The target is a bacterial protein of the SMI1 / KNR4 family (SUKH-1).

Target sequence: MLDIKFIQFLDKKFDKVLPKYTEEYNSKFNELGFNKINSDFVEFWSKYNDEIKGKLGILYPFAYEIRDFDKSLTKILRKQLNLPIQYYSLFNFENEDFLFYDKDIDNVIFIKSNNIQKFLIDNYCDKKWDTFKDFLEYHLNYKK

Starting minibinder sequence: MDKEEMLEMISIRLEYLMHDLREYSEAFKKDPDSEETPEMFRVVRRQAKIFLREFEVFVKDMEQ

Structure prediction before any mutation:
Amino acid sequence: MLDIKFIQFLDKKFDKVLPKYTEEYNSKFNELGFNKINSDFVEFWSKYNDEIKGKLGILYPFAYEIRDFDKSLTKILRKQLNLPIQYYSLFNFENEDFLFYDKDIDNVIFIKSNNIQKFLIDNYCDKKWDTFKDFLEYHLNYKK
Amino acid sequence: MDKEEMLEMISIRLEYLMHDLREYSEAFKKDPDSEETPEMFRVVRRQAKIFLREFEVFVKDMEQ
């Protein structure tokens, strides 16, 4: 769960969806097997339907990927790269680099395009955040 | 990503944009003063923005 001070920061910065759409997005996340380990990820992306501008550029609402996941960039990357199924893409294809959320452990990893094979073969990454919340705080330059 | 995959993603984005625009239009006709219509409009605008950025990536790749 995201803490109250961080939620207040997010509410001032980003547009929120109406509560009924939050429930719809929560249902979609549940269908994809997101669970209590992913609670911060699900809470954020089900509440804030906005452009998430930060240190890594602009992230677009992940909810757009889950409306028809079979046609998502994540599914394409699974086919093209044999990307393991725990990874979900937070970048769209305008970004040359990769930003993956690991559903199994709640971490986020950043991989430069020229290092993608090192990631797939040797588990190398250019930067890692132990939780989605840590990633958000970094991306948004949130001081705490 | 190769050109065929880019075109597929752009097509999917356009399908979402058309769907969201249709839903906004129907909601606006039913109740233009609903609290839902501003949110639906923002979704349409964001989808259009993403579509244009992804299309420009494809155009740039075609020029190479």

All structures here are models, and their effects on binding are predicted rather than measured.

The first variant changes I to L at position 10, E to A at position 36 and M to D at position 40, and computed binding is essentially unchanged. In the binder's first helix, L10 rests on target F93 as the isoleucine did. In the second helix, A36 gives up a salt bridge to target K20 and most of its contact with L18, while D40 gains a hydrogen bond to target Y21. Losses and gains may cancel, and the starting design remains the reference.

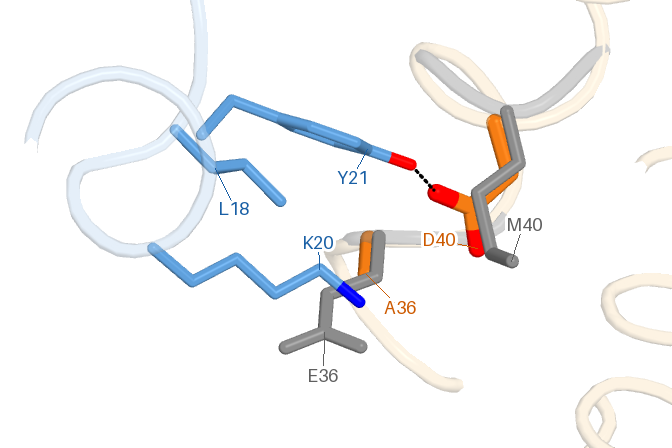
E to A at position 36 and M to D at position 40 near target L18, K20 and Y21, with old side chains gray, new ones orange and target residues blue. These views use one predicted model apiece and draw its polar contacts as dashes; the discussion ignores those that don't recur across predictions.

Next come Y to I at position 16, E to R at position 39 and V to A at position 43, which together perform on a par with the reference in silico. I16 keeps target R67 but loses D68. R39 leaves the target's V17, L18 and Y21 for D15, and the small A43 no longer reaches target Y64. A new salt bridge from binder E8 to target K71 may be part of what compensates. None of these substitutions is kept.

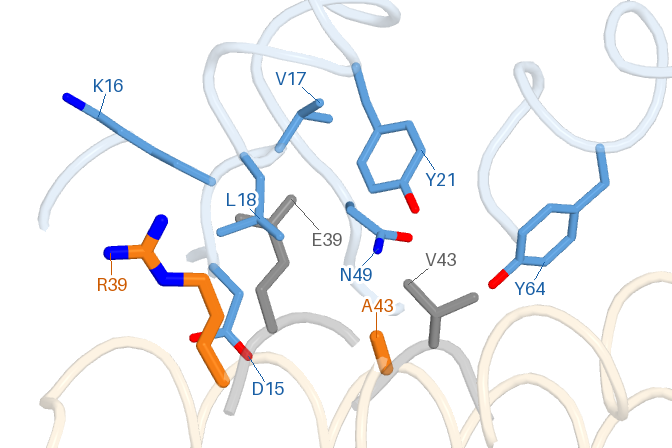
E to R at position 39 and V to A at position 43, with target D15, V17, L18, Y21, N49 and Y64.

E to Y at position 54 is computed to be unfavorable and is dropped. The glutamate, late in the second helix, lies against target F93. An aromatic partner might seem suitable there, but the model cannot place this variant reliably, so its contacts offer no explanation.

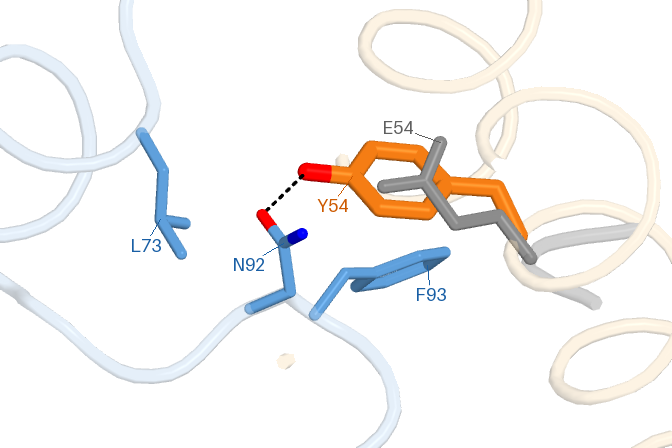
E to Y at position 54, with target L73, N92 and F93.

With D to Q at position 2, computed binding stays about level. Both side chains only graze target Q80 from the binder's N-terminal loop, so the charge here probably matters little. The reference stands.

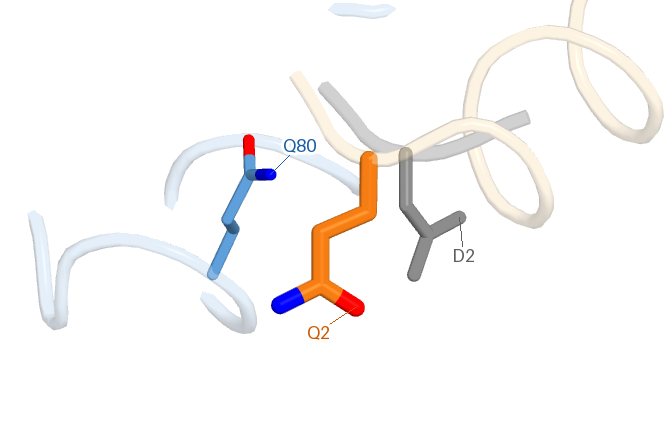
D to Q at position 2, beside target Q80.

The variant with E to K at position 36 is expected to be a weaker binder and is set aside. The glutamate lies against target L18 and pairs with K20, and a lysine would put like charges together. Repulsion is a reasonable inference, although the variant's binding mode is too uncertain to confirm it.

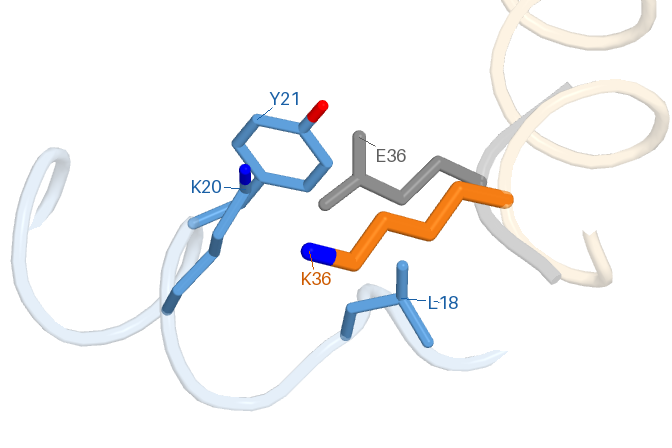
E to K at position 36, laid onto the earlier design's pose, with target L18, K20 and Y21.

Changing I to W at position 12 makes no appreciable difference in silico. Either side chain leans from the first helix onto target K71, and the larger ring finds no additional partner. Binder E5 also loses its packing against target Q80. The isoleucine stays.

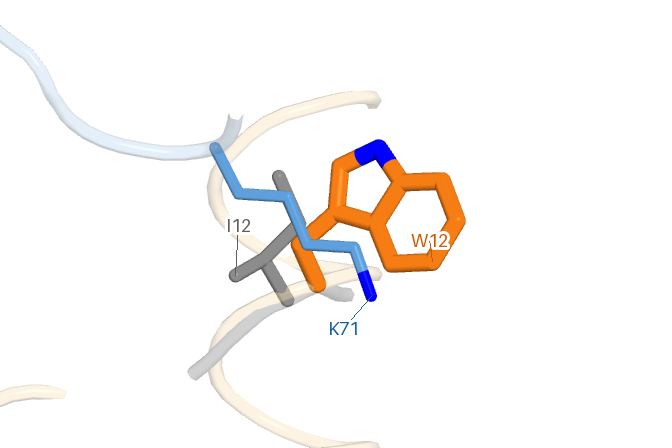
I to W at position 12, beside target K71.

For D to S at position 20, computed binding goes down. The aspartate forms a salt bridge from the first helix to target R67, which a neutral serine cannot reproduce. That loss is the likely cause, though the modelled complex is unreliable. D20 is retained.

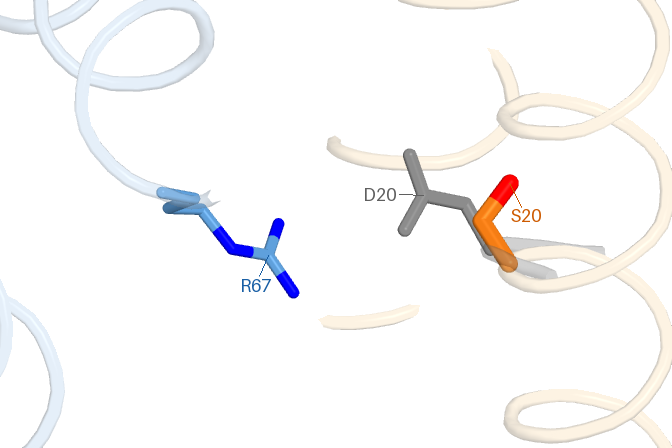
D to S at position 20, beside target R67.

Combining I to L at position 10, D to H at position 20 and V to T at position 43 gives a variant that underperforms badly in silico, and it is discarded. The original residues meet target F93, R67 and Y64, respectively, but no trustworthy placement emerges for their replacements. Removing the acid opposite R67 is again a suspect, although its share cannot be separated from the other substitutions.

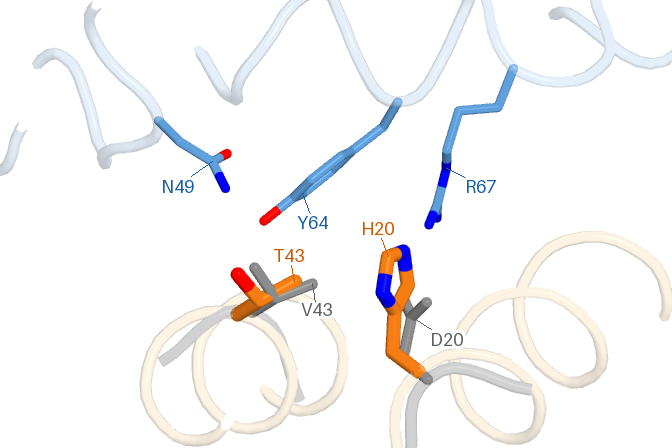
V to T at position 43 and D to H at position 20, laid onto the earlier design's pose, with target N49, Y64 and R67.

With E to Y at position 39, computed binding goes up sharply. The glutamate lay against target V17, L18 and Y21 and hydrogen-bonded to the backbone of L18. Tyrosine gives up that bond but covers the same residues, and an aromatic ring plausibly suits this largely nonpolar patch better than a carboxylate does. Nearby, binder E36 gains a hydrogen bond to target Y21, and farther off binder R13 takes over from R53 in bonding to target Y60. This variant becomes the reference.

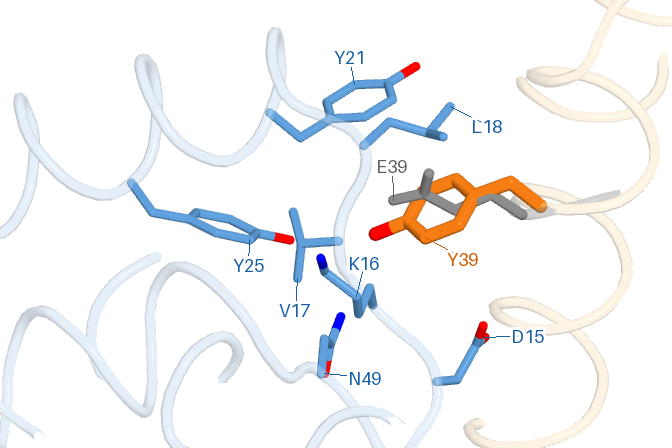
E to Y at position 39, with target residues including V17, L18, Y21 and N49.

E to W at position 54 underperforms the new reference in silico, so it is not adopted. In the reference, E54 touches target N92 and F93 and hydrogen-bonds to N92. Tryptophan keeps the packing without that bond, and binder R13 comes away from target Y60. Taken with the earlier tyrosine, this suggests that a flexible polar side chain fits here better than a bulky ring.

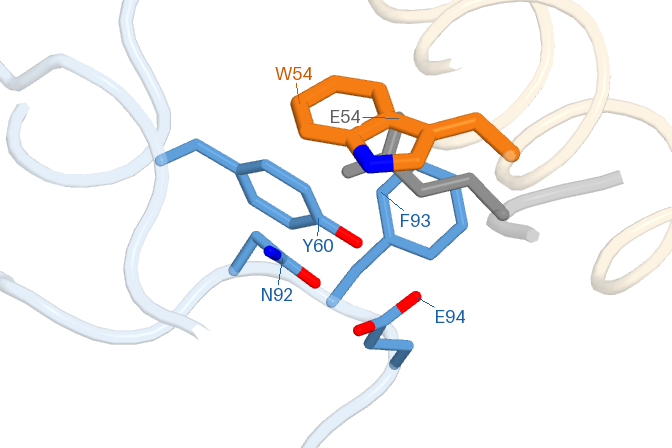
E to W at position 54, with target Y60, N92, F93 and E94.

M to W at position 40 is computed to be favorable. Methionine only brushes target Y21, whereas tryptophan both packs against it and forms a hydrogen bond with it. The broad ring and its NH group probably complement the patch already covered by binder Y39. The first helix also adjusts, bringing binder E5 and E8 against target I76 while Y16 leaves target R67. W40 joins Y39 in the reference.

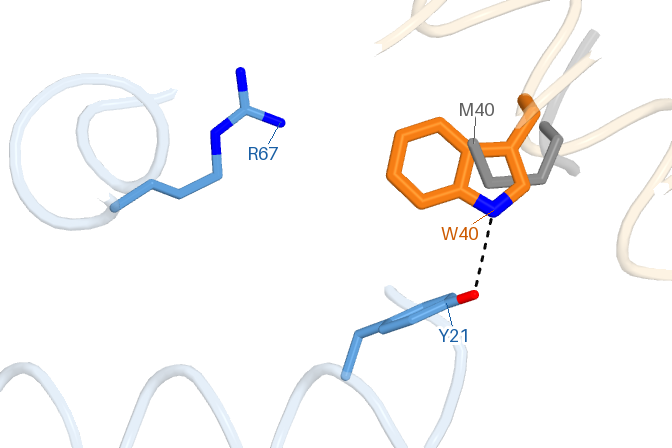
M to W at position 40, with target Y21 and R67.

After K to E at position 49, the design is expected to be a weaker binder. The lysine, on the second helix, forms a salt bridge with target E51, while the glutamate finds no lasting partner. The charge reversal likely works against this acidic stretch of the target, and new bonds from binder R13 to target Y60 and N92 do not make up the difference. K49 stays.

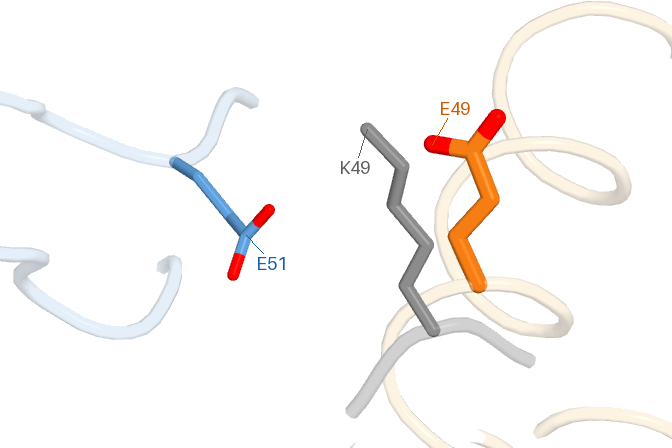
K to E at position 49, beside target E51.

Computed binding falls with M to I at position 9. Methionine extends from the first helix across a hydrophobic cluster of target L73, I76 and F93. The shorter, branched isoleucine holds on to I76 and F93 but misses L73, and neighboring binder E8 loses I76. Reach seems to matter here as well as hydrophobicity, and the methionine is kept.

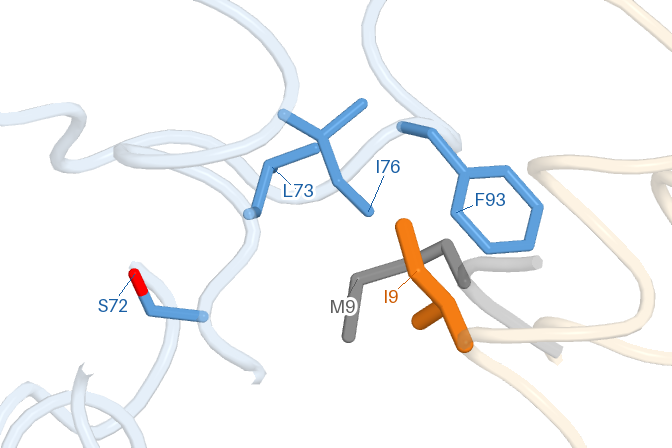
M to I at position 9, with target S72, L73, I76 and F93.

The variant carrying E to D at position 36 underperforms in silico and is not carried forward. Aspartate preserves both the salt bridge to target K20 and the hydrogen bond to Y21, but it no longer packs against L18 and Y21. Charge alone therefore seems insufficient, and in this reference the extra methylene of glutamate probably supplies useful surface contact.

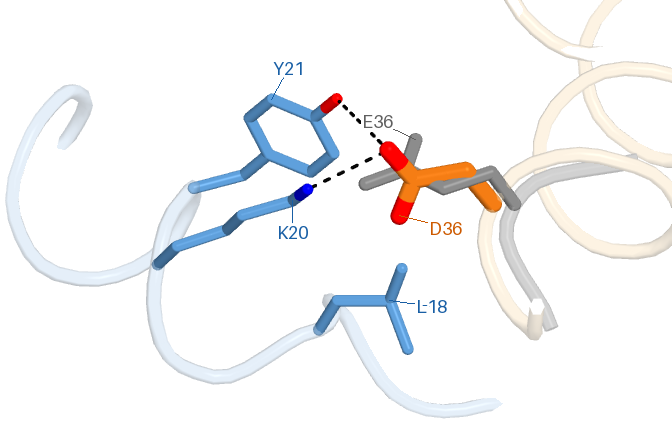
E to D at position 36, with target L18, K20 and Y21.

Together, R to Y at position 13, E to A at position 36 and V to Q at position 57 are computed to be unfavorable. Y13 settles against target Y60 and F93, where the arginine had only glancing contact with Y64 and N92. However, A36 forfeits its bonds to target K20 and Y21, and Q57 keeps target E94 but loses F93, as does binder I10. The losses may outweigh the new ring contact, but no single substitution can be blamed. The reference is unchanged.

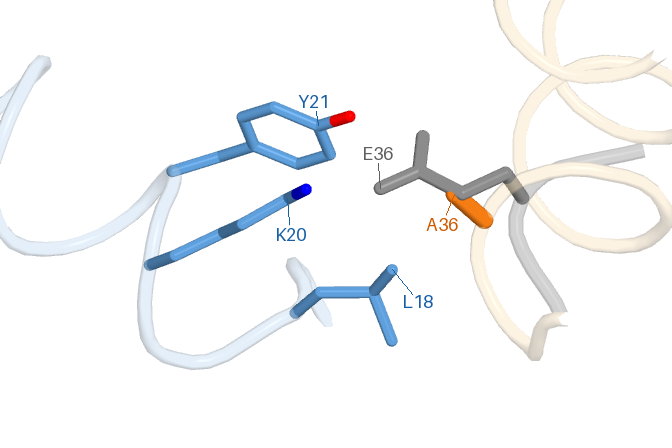
E to A at position 36, with target L18, K20 and Y21.

A variant with E to A at position 5, R to K at position 42 and V to T at position 43 outperforms the reference in silico. A5 largely withdraws from target I76 and Q80, and K42 maintains the salt bridge to target D15 with less packing. T43 still rests on target Y64, and its hydroxyl adds a hydrogen bond to target N49. Elsewhere, binder M1 reaches target L77 and binder R53 pairs with target E51.

The threonine's bond is an appealing explanation, but T43 also appeared alongside L10 and H20 in a variant that fared much worse, and it is never tested alone. The credit belongs to the set, and all three substitutions enter the reference.

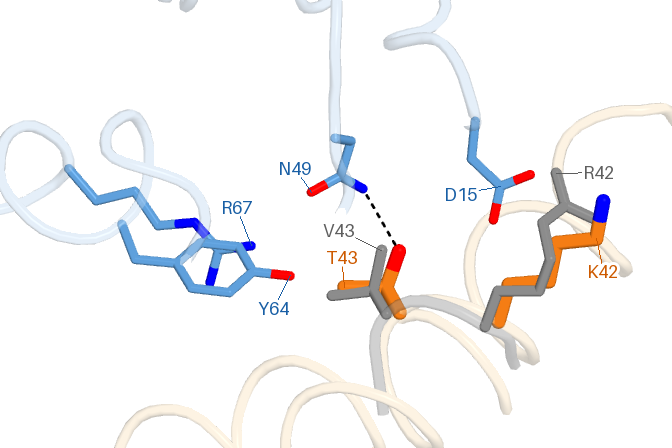
V to T at position 43 and R to K at position 42, with target D15, N49, Y64 and R67.

I to L at position 50 leaves computed binding much the same. Leucine keeps the second helix's contact with target Y60 and extends to Y64 and N92, but binder Y39 and R46 lose hydrogen bonds to target N49. The wider packing may simply be traded against those bonds, and the isoleucine remains.

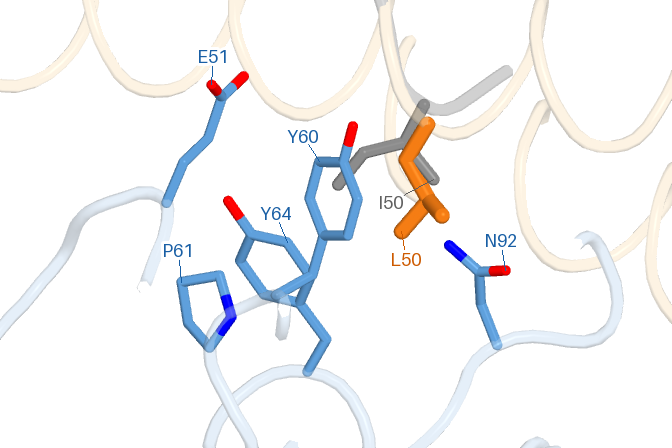
I to L at position 50, with target E51, Y60, P61, Y64 and N92.

The best design of the run thus carries A5, Y39, W40, K42 and T43. Its interface is modelled with confidence, and it is expected to be a much stronger binder than the starting design.

Final sequence: MDKEAMLEMISIRLEYLMHDLREYSEAFKKDPDSEETPYWFKTVRRQAKIFLREFEVFVKDMEQ

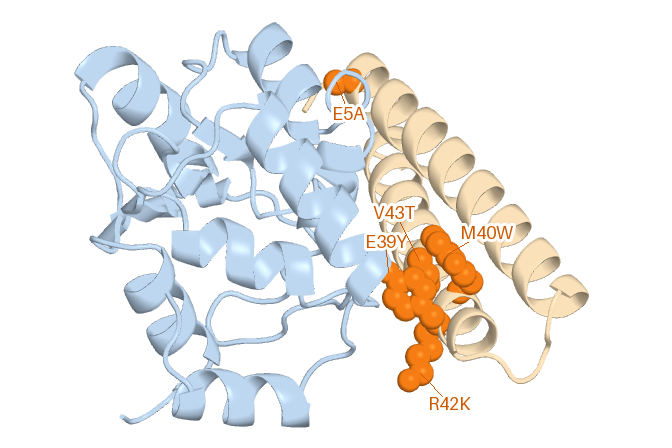
The whole final complex, with the target pale blue, the binder pale orange and side chains that differ from the start as orange spheres.

The predictions favor a binder that covers two nonpolar regions of this target. At the target's V17, L18 and Y21, the clearest gains come from aromatic side chains, tyrosine at binder position 39 and tryptophan at 40. At the target's L73, I76 and F93, they favor the long, flexible methionine at binder position 9, with M1, M6, I10 and V57 also covering F93. Between these regions, either isoleucine or leucine serves at position 50 against target Y60, and threonine at 43 can touch target Y64 while bonding to N49, though its own contribution is unresolved.

Around that packing, the predictions favor matched charges: aspartate at binder position 20 for target R67, a full-length glutamate at 36 for target K20 and Y21, and lysine at 49 near target E51, although that last pairing is not among the final model's contacts. Basic residues at binder positions 42, 46 and 53 meet the target's acidic D15, D50, E51 and E94, and glutamate at 54 bonds to target N92. The computed results argue against reversing the charge at 36 or 49, removing the acid at 20, shortening the side chain at 9 or 36, and placing a large aromatic ring at 54.